Interviewer: What is the starting design, and how does it sit? These are the sequences.

Target: MEKSSSCGFEGLVVWQKAHQFVLDVYKKTKLYPKEELFGLTSQYRRAAVSIAANIAEGYGKKGLNDKLRFYNISEGSINECRYYIILSRDLEYVNVADSESLYTELTTVQKLLFSYSQTIKRNSLSPNPQLQTPNSQLQTPNS

Starting design: VH: QVQLVQSGAEVKKPGSSVKVSCKASGGTFSDYYYHWVRQAPGQGLEWIGRILPFSGTTNYNQKFKGRATITADKSTSTAYMELSSLRSEDTAVYYCARTDWDLGGSLAYWGQGTLVTVSS VL: QIQLTQSPSSLSASVGDRVTITCSASSSVSRLYWYQQKPGKAPKAWIYYASNLLSGVPSRFSGSGSGTDYTLTISSLQPEDFATYYCQQLSLGIRTFGGGTKVEIK

Predicted complex (target, then binder):
Amino acid sequence: MEKSSSCGFEGLVVWQKAHQFVLDVYKKTKLYPKEELFGLTSQYRRAAVSIAANIAEGYGKKGLNDKLRFYNISEGSINECRYYIILSRDLEYVNVADSESLYTELTTVQKLLFSYSQTIKRNSLSPNPQLQTPNSQLQTPNS
Amino acid sequence: QVQLVQSGAEVKKPGSSVKVSCKASGGTFSDYYYHWVRQAPGQGLEWIGRILPFSGTTNYNQKFKGRATITADKSTSTAYMELSSLRSEDTAVYYCARTDWDLGGSLAYWGQGTLVTVSS
Amino acid sequence: QIQLTQSPSSLSASVGDRVTITCSASSSVSRLYWYQQKPGKAPKAWIYYASNLLSGVPSRFSGSGSGTDYTLTISSLQPEDFATYYCQQLSLGIRTFGGGTKVEIK
Repeated sequence: MEKSSSCGFEGLVVWQKAHQFVLDVYKKTKLYPKEELFGLTSQYRRAAVSIAANIAEGYGKKGLNDKLRFYNISEGSINECRYYIILSRDLEYVNVADSESLYTELTTVQKLLFSYSQTIKRNSLSPNPQLQTPNSQLQTPNS
Repeated sequence: QVQLVQSGAEVKKPGSSVKVSCKASGGTFSDYYYHWVRQAPGQGLEWIGRILPFSGTTNYNQKFKGRATITADKSTSTAYMELSSLRSEDTAVYYCARTDWDLGGSLAYWGQGTLVTVSS
Repeated sequence: QIQLTQSPSSLSASVGDRVTITCSASSSVSRLYWYQQKPGKAPKAWIYYASNLLSGVPSRFSGSGSGTDYTLTISSLQPEDFATYYCQQLSLGIRTFGGGTKVEIK
């Protein structure tokens, strides 16, 4: 895949897998009954887009807490999409094979997001050797 | 090929229960919705409910709420419908049917039907 | 639950006639099916999503409609079309059948 010169979130495997899930949700929901257009179709697409969008936004944030906040929003949207997969199957909009495929895609995204978040958290907690302030005064480098 | 083979005719007394079986072949049993539909003599079709064996989730016609129980046994590829507190108006042919996804979820495959007669 | 009302309940027509059967829903539906049933037999799926013919259904059959009002039309009635036709809807995992329309050949 040819890489873009954009902000770099496009190089994240977790984002790439989330984006693919979004495309697959759009493809499946195109076949939903049109009375769902402003109901389940709209809600499902919104939740799916939220996964990839919040990964991209968190990538652009500077602080650890800000990054993790956006990745947590993505985690919530992943769970919301798990529900929509189950609901779509039980309303007979999506067959079992396709619902299982989407569920597997989403599980891959969730595992990758968790692993990426842990890496960001661990790297941010490593001390910077450049400066050690001798006057801690109960203040920590994290404040 | 898809086949749905139902249990044999039954004669029941009012107040008792009946359990009709539907053995499926042709395809992966758990992946399809199995429906129960009845037809009283000279009357129209009446949907009772359905099950998805994959998840065990069921839906029922409100009319049969509390009296109908639909189950599935994946190990024998068999769906069941039990109707309790039988009355004379429950005399009917009971069909099982399976959906076909390529045909918009229509009830494309039907069992041969099971006559249940409720008489005192 | 959505109720389906079919009209007429029965009809008689001659070979070659155009026959129209209606199905009216108590509220809007989008997944509407038609079934054909001959005496002593299980129903056969006939039309799905209002207008799509199942395999083996003759082209003289057509379905149309949306929302609450649906029709099944036989453009030129044949002797083998003697049967009862049922509409069915699927909404929120619940199916309901119409009362049926019996088509008799004169």

Designer: It is an antibody Fv against a bacterial four helix bundle protein. The structures are modelled, so every binding effect is a prediction rather than a measurement. Numbering runs sequentially along each chain, and I mark antibody residues as heavy or light.

The Fv sits over the target's Arg89 to Glu100, where a loop joins two helices. Heavy Arg50 and light Arg95 both form salt bridges with target Glu92, and heavy Tyr33 and Trp101 pack against it. The light chain also reaches a second patch around target Pro33 and Glu35.

Interviewer: Does mutating heavy leucine 52 to tryptophan hurt binding?

Designer: Yes, predicted binding suffers badly. This CDR-H2 leucine rests against target Arg89 and Val96, and with tryptophan no reliable binding pose emerges. The double ring may be too large for that space.

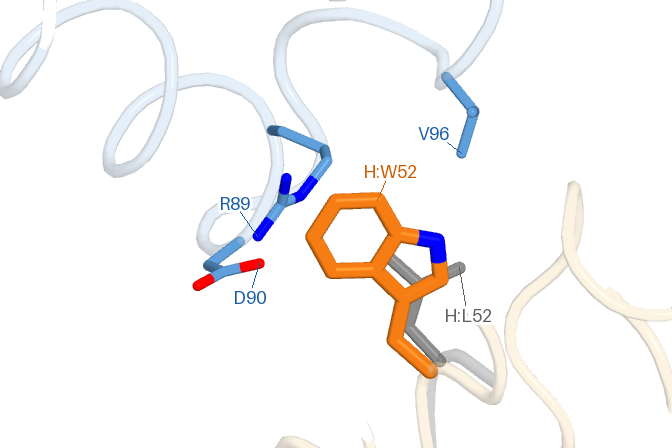
Heavy leucine 52 (gray) to tryptophan (orange), overlaid on the earlier pose, with target Arg89, Asp90 and Val96 in blue. Dashes in these pictures mark polar contacts in a single prediction; some don't hold up in repeat predictions, and the text doesn't count them.

Interviewer: Is the candidate with light arginine 31 to leucine worse than the working design?

Designer: Yes, it is predicted to be far worse. The CDR-L1 arginine lies against target Pro33 and Tyr93 and hydrogen bonds to the backbone of Leu91 and Glu92. A leucine side chain cannot make those bonds, which may explain why the Fv finds no clear placement.

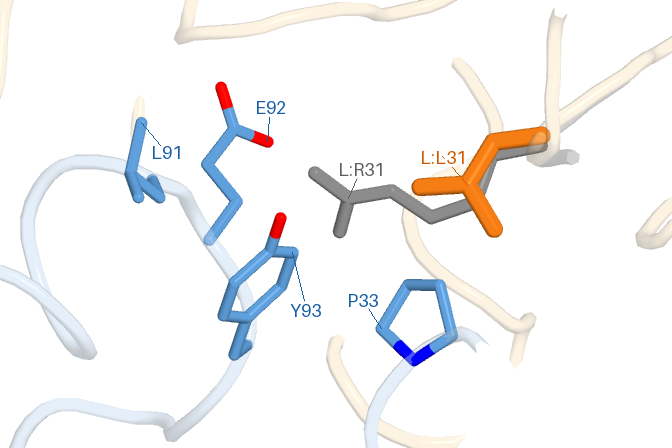
Light arginine 31 to leucine, overlaid on the earlier pose, with target Pro33, Leu91, Glu92 and Tyr93.

Interviewer: Explain what heavy serine 55 to isoleucine with light arginine 31 to lysine does.

Designer: Together they severely impair modelled binding, leaving the pose uncertain. Isoleucine adds bulk where serine only grazes target Arg89 and Asp90. Lysine keeps the charge but lacks arginine's flat, forked hydrogen bonding group. Either could be responsible.

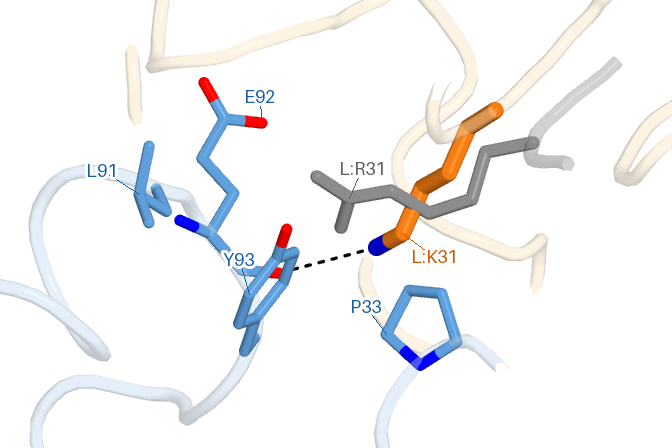
Light arginine 31 to lysine, with target Pro33, Leu91, Glu92 and Tyr93.

Interviewer: Do light serine 30 to asparagine and light glycine 93 to aspartate hurt binding?

Designer: Yes, the predicted loss is large, with no dependable pose. Asparagine may disturb the serine's hydrogen bond to target Glu35. The glycine brushes target Asp90 and Leu91, so aspartate there could meet a like charge. The effects cannot be separated.

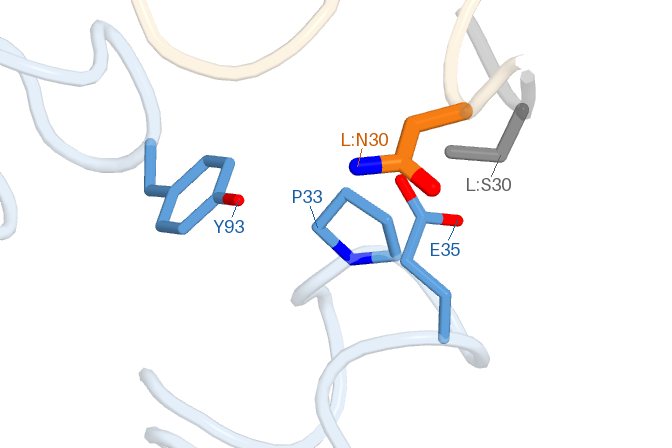
Light serine 30 to asparagine, overlaid on the earlier pose, with target Pro33, Glu35 and Tyr93.

Interviewer: Is the light leucine 92 to phenylalanine candidate worse?

Designer: No, it is predicted to bind better, and it becomes the working design. The CDR-L3 leucine packs against target Leu91, whereas the ring lightly touches Glu35, Glu36, Leu91 and Tyr93. Spanning both patches may be what helps.

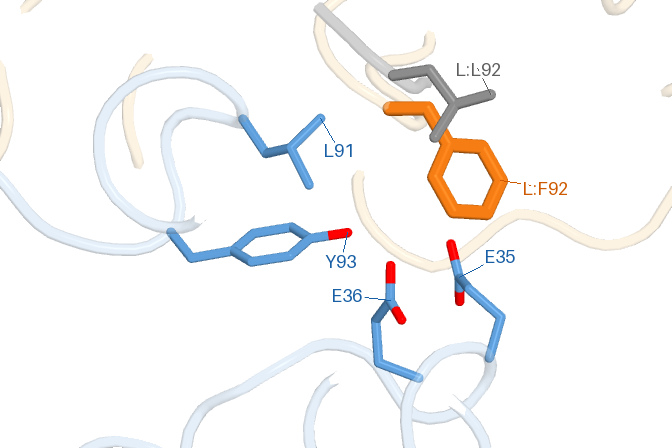
Light leucine 92 to phenylalanine, with target Glu35, Glu36, Leu91 and Tyr93.

Interviewer: Explain the effect of light serine 30 to aspartate with light phenylalanine 92 to leucine.

Designer: It impairs predicted binding. Aspartate gives up the bond to target Glu35, instead contacting Pro33 and Lys34 and bonding to the Lys34 backbone. The leucine returns to target Leu91, and light Leu90 loses touch with target Glu92. Undoing the phenylalanine probably accounts for some of the loss.

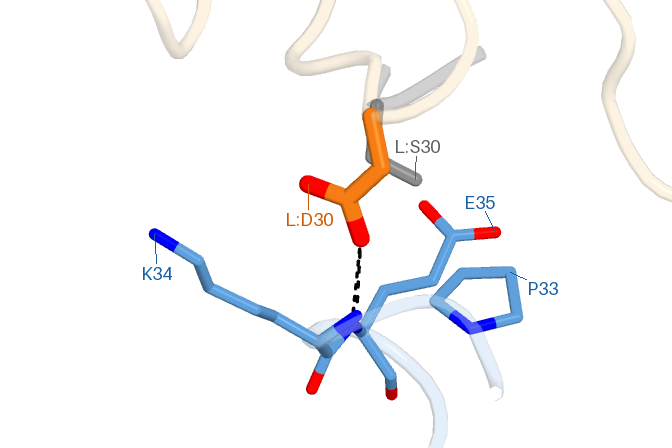
Light serine 30 to aspartate, with target Pro33, Lys34 and Glu35.

Interviewer: Does light serine 30 to aspartate hurt on its own?

Designer: Yes, computed binding falls sharply, and no convincing pose remains. A hydrogen bond donor beside target Glu35 becomes a negative charge, so repulsion is plausible. The contacts do not explain why the damage is milder with leucine at light 92.

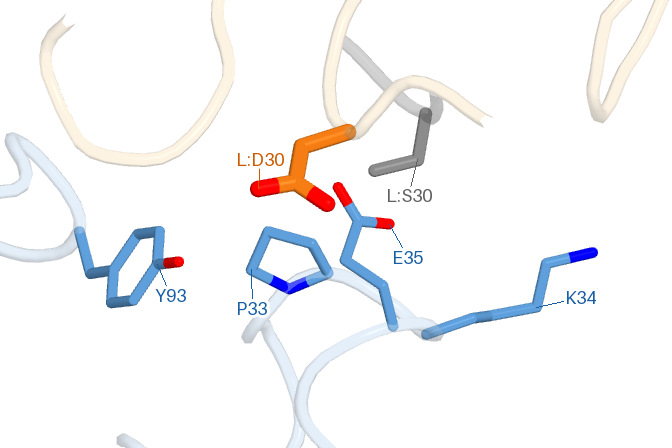
Light serine 30 to aspartate, overlaid on the earlier pose, with target Pro33, Lys34, Glu35 and Tyr93.

Interviewer: Is heavy aspartate 31 to isoleucine with light phenylalanine 92 to leucine worse than the working design?

Designer: No, they are comparable in predicted binding, so neither mutation is kept. Isoleucine rests on target Val96 as aspartate does, leucine settles on target Leu91, and light Arg31 loses contact with target Pro33. A more hydrophobic partner for Val96 might offset losing the ring, but no candidate isolates it.

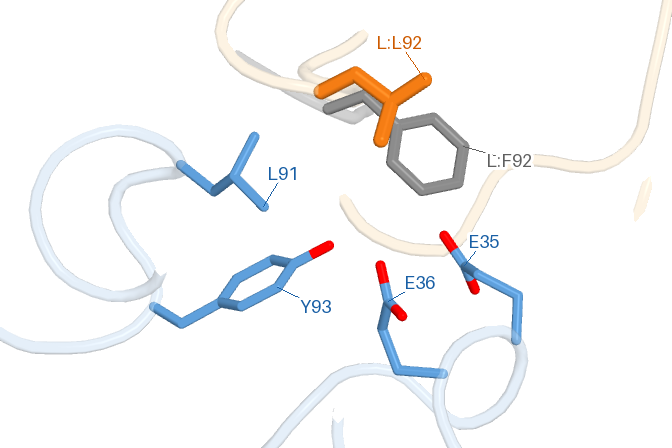
Light phenylalanine 92 to leucine, with target Glu35, Glu36, Leu91 and Tyr93.

Interviewer: Explain what light phenylalanine 92 to glycine does.

Designer: It weakens modelled binding. Glycine keeps only a faint contact with target Leu91, and light Ser30 loses its bond to target Glu35. A side chain here seems to help steady the neighbouring loop.

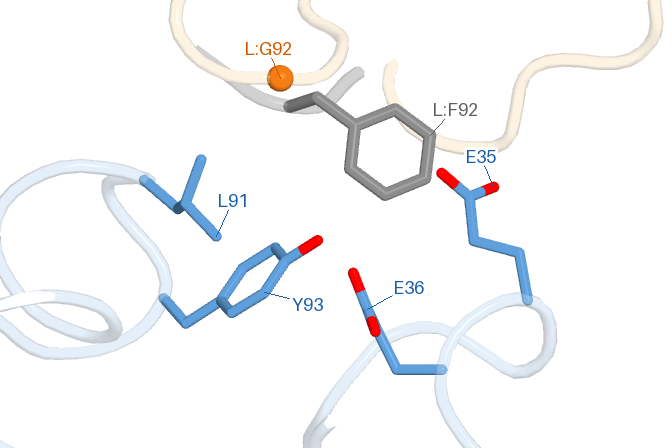
Light phenylalanine 92 to glycine, with target Glu35, Glu36, Leu91 and Tyr93.

Interviewer: Does heavy tryptophan 101 to leucine hurt binding?

Designer: No, predicted binding is essentially unchanged, and tryptophan stays. Leucine in this CDR-H3 position loses target Glu92 but still covers Val94 and Asn95, suggesting that a smaller hydrophobic group suffices.

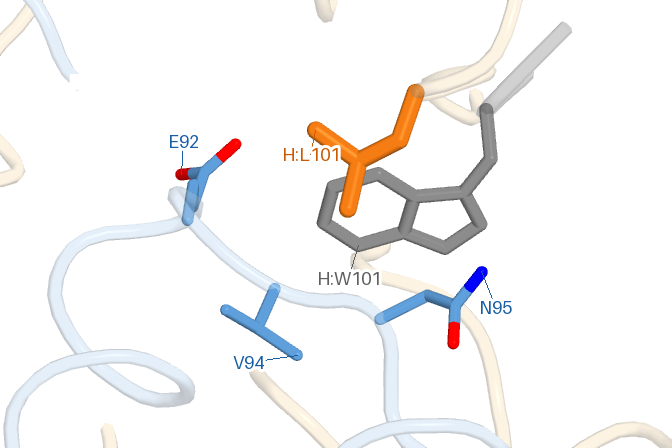
Heavy tryptophan 101 to leucine, with target Glu92, Val94 and Asn95.

Interviewer: Is the candidate with heavy aspartate 31 to serine and heavy tyrosine 34 to leucine worse?

Designer: Yes, far worse in the prediction, with no settled pose. The aspartate contacts target Val96, while the tyrosine has no consistent target contact. It may support CDR-H1 from within, but I cannot assign the loss to either mutation.

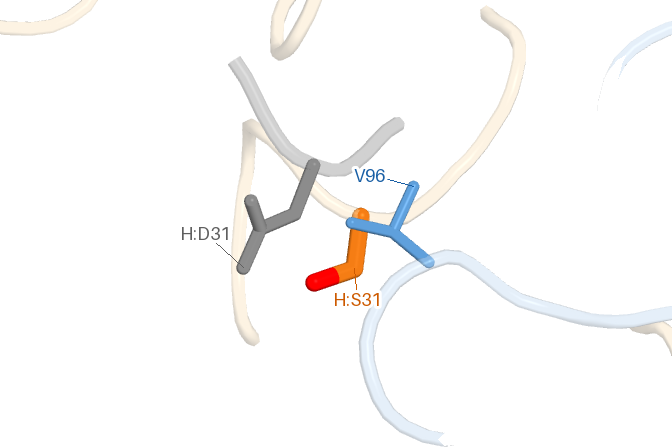
Heavy aspartate 31 to serine, with target Val96.

Interviewer: Explain what light arginine 31 to isoleucine does.

Designer: It greatly impairs expected binding, and the placement becomes unreliable. Like leucine, isoleucine lacks both the reach and the donors to bond with the backbone of target Leu91 and Glu92. Hydrophobic packing alone appears insufficient here.

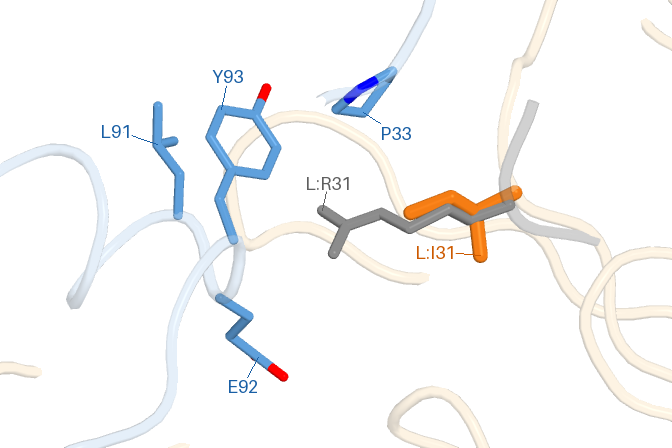
Light arginine 31 to isoleucine, overlaid on the earlier pose, with target Pro33, Leu91, Glu92 and Tyr93.

Interviewer: Do heavy serine 55 to glycine and light arginine 95 to glutamate hurt binding?

Designer: Yes, modelled binding drops steeply, without a trustworthy pose. Glutamate replaces a salt bridge to target Glu92 with a like charge. That is the likelier cause, although glycine could also loosen CDR-H2 near target Arg89 and Asp90.

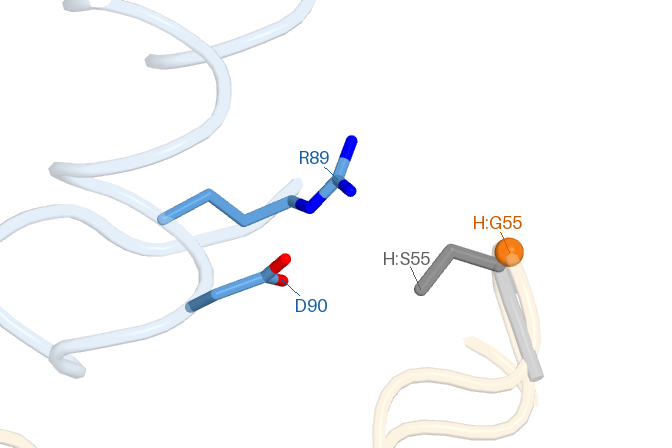
Heavy serine 55 to glycine, overlaid on the earlier pose, with target Arg89 and Asp90.

Interviewer: Is the heavy arginine 50 to histidine candidate worse?

Designer: Yes, it is predicted to be worse. The salt bridge to target Glu92 and the bond to the Asp90 backbone both disappear. Histidine, shorter and mostly neutral, only skims Glu92. Light Phe92 gains packing against target Leu91, apparently too little to compensate.

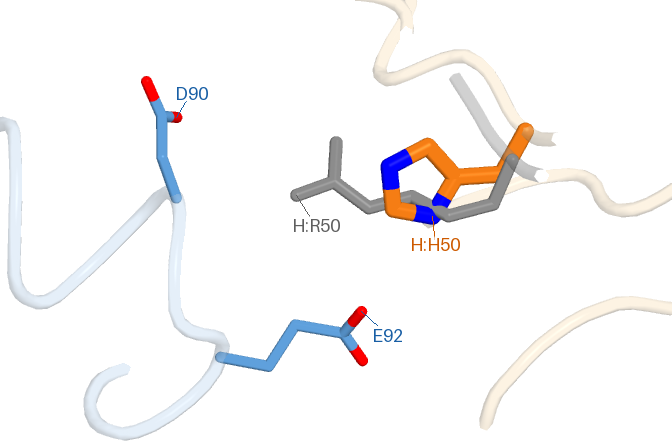
Heavy arginine 50 to histidine, with target Asp90 and Glu92.

Interviewer: Explain what heavy phenylalanine 54 to leucine does.

Designer: It leaves computed binding about the same, so phenylalanine stays. Packing against target Val96 and Glu100 gives way to glancing contacts with those two and Arg89, and light Arg31 slips off target Pro33. That packing seems to contribute little.

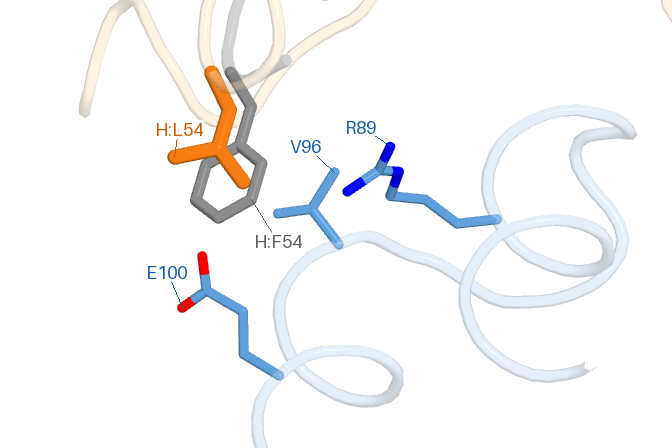
Heavy phenylalanine 54 to leucine, with target Arg89, Val96 and Glu100.

Interviewer: Do heavy leucine 52 to isoleucine and light serine 91 to tyrosine hurt binding?

Designer: No, they help predicted binding, and both join the working design. Isoleucine keeps target Arg89 and trades Val96 for Asp90. Tyrosine lies against target Glu35, which serine hardly reaches. Heavy Tyr33 gains a bond to the target's Val94 backbone and contact with Val96, and light Ser30 bonds to the target's Lys34 backbone.

In exchange, heavy Asp31 leaves target Val96, and light Arg31 loses its bond to target Leu91 and its contact with Tyr93. The interface seems to resettle, and neither mutation can take sole credit.

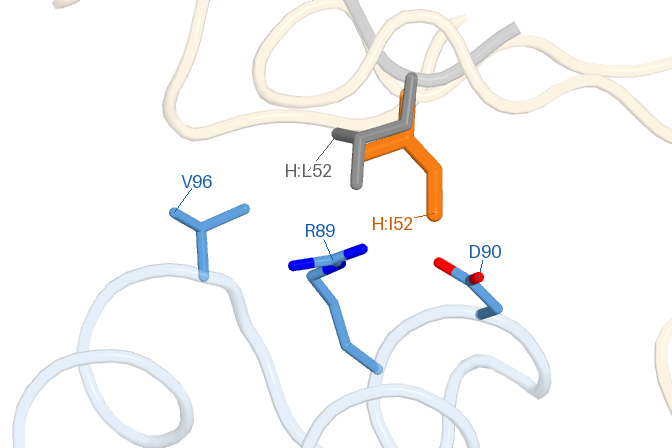
Heavy leucine 52 to isoleucine, with target Arg89, Asp90 and Val96.

Interviewer: Is the heavy glycine 105 to phenylalanine candidate worse?

Designer: No, it is predicted to be better, and it is kept. This CDR-H3 glycine makes no lasting contact, whereas the ring lies along target Glu92, Tyr93, Val94 and Asn95, probably burying more of the loop. Light Arg31 swaps a backbone bond with target Leu31 for one with Leu91 and regains Tyr93, while light Phe92 packs against target Glu35.

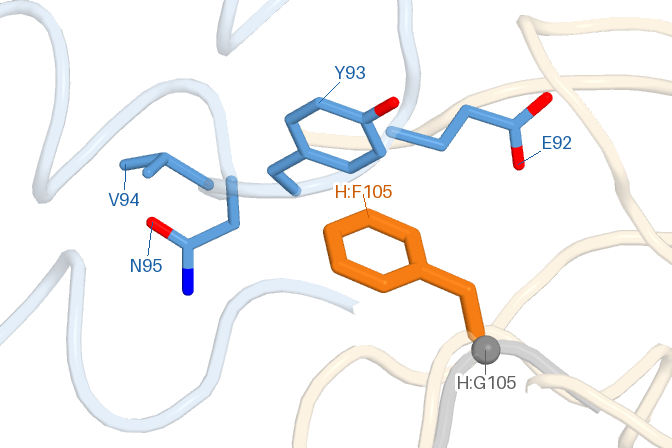
Heavy glycine 105 to phenylalanine, with target Glu92, Tyr93, Val94 and Asn95.

Interviewer: Which design comes out best overall?

Designer: The one carrying heavy leucine 52 to isoleucine, heavy glycine 105 to phenylalanine, light serine 91 to tyrosine and light leucine 92 to phenylalanine. It is predicted to bind far better than the start, with a confidently modelled interface.

Final design: VH: QVQLVQSGAEVKKPGSSVKVSCKASGGTFSDYYYHWVRQAPGQGLEWIGRIIPFSGTTNYNQKFKGRATITADKSTSTAYMELSSLRSEDTAVYYCARTDWDLGFSLAYWGQGTLVTVSS VL: QIQLTQSPSSLSASVGDRVTITCSASSSVSRLYWYQQKPGKAPKAWIYYASNLLSGVPSRFSGSGSGTDYTLTISSLQPEDFATYYCQQLYFGIRTFGGGTKVEIK

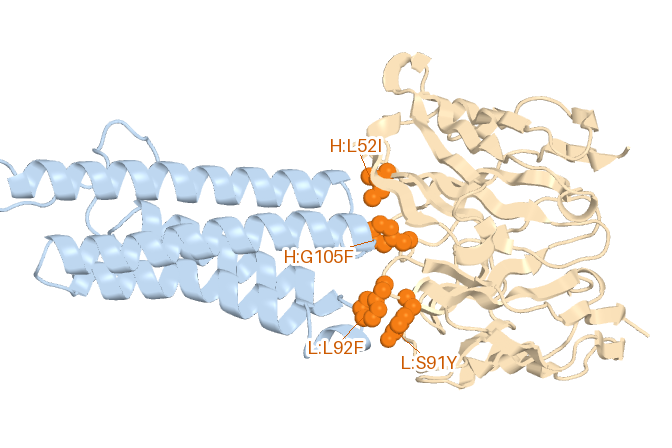
The final complex, with the target pale blue, the binder pale orange and side chains that differ from the start as orange spheres.

Interviewer: What does this target want from a binder?

Designer: The predictions favor arginines around target Glu92: heavy 50 and light 95 for salt bridges, and light 31 for backbone hydrogen bonds. They favor a small neutral donor, serine, at light 30 beside target Glu35, and a medium aliphatic side chain at heavy 52. Aromatic rings suit heavy 105, over the target loop, and light 92, by target Glu35 and Glu36. Light Tyr91 is supported only in combination, and heavy Tyr33 only by its contacts. Heavy 54 and 101 each tolerate leucine.

The predictions argue against negative charge near the target's acidic residues, aliphatic replacements at light 31, histidine at heavy 50, tryptophan at heavy 52, and removing the side chain at light 92.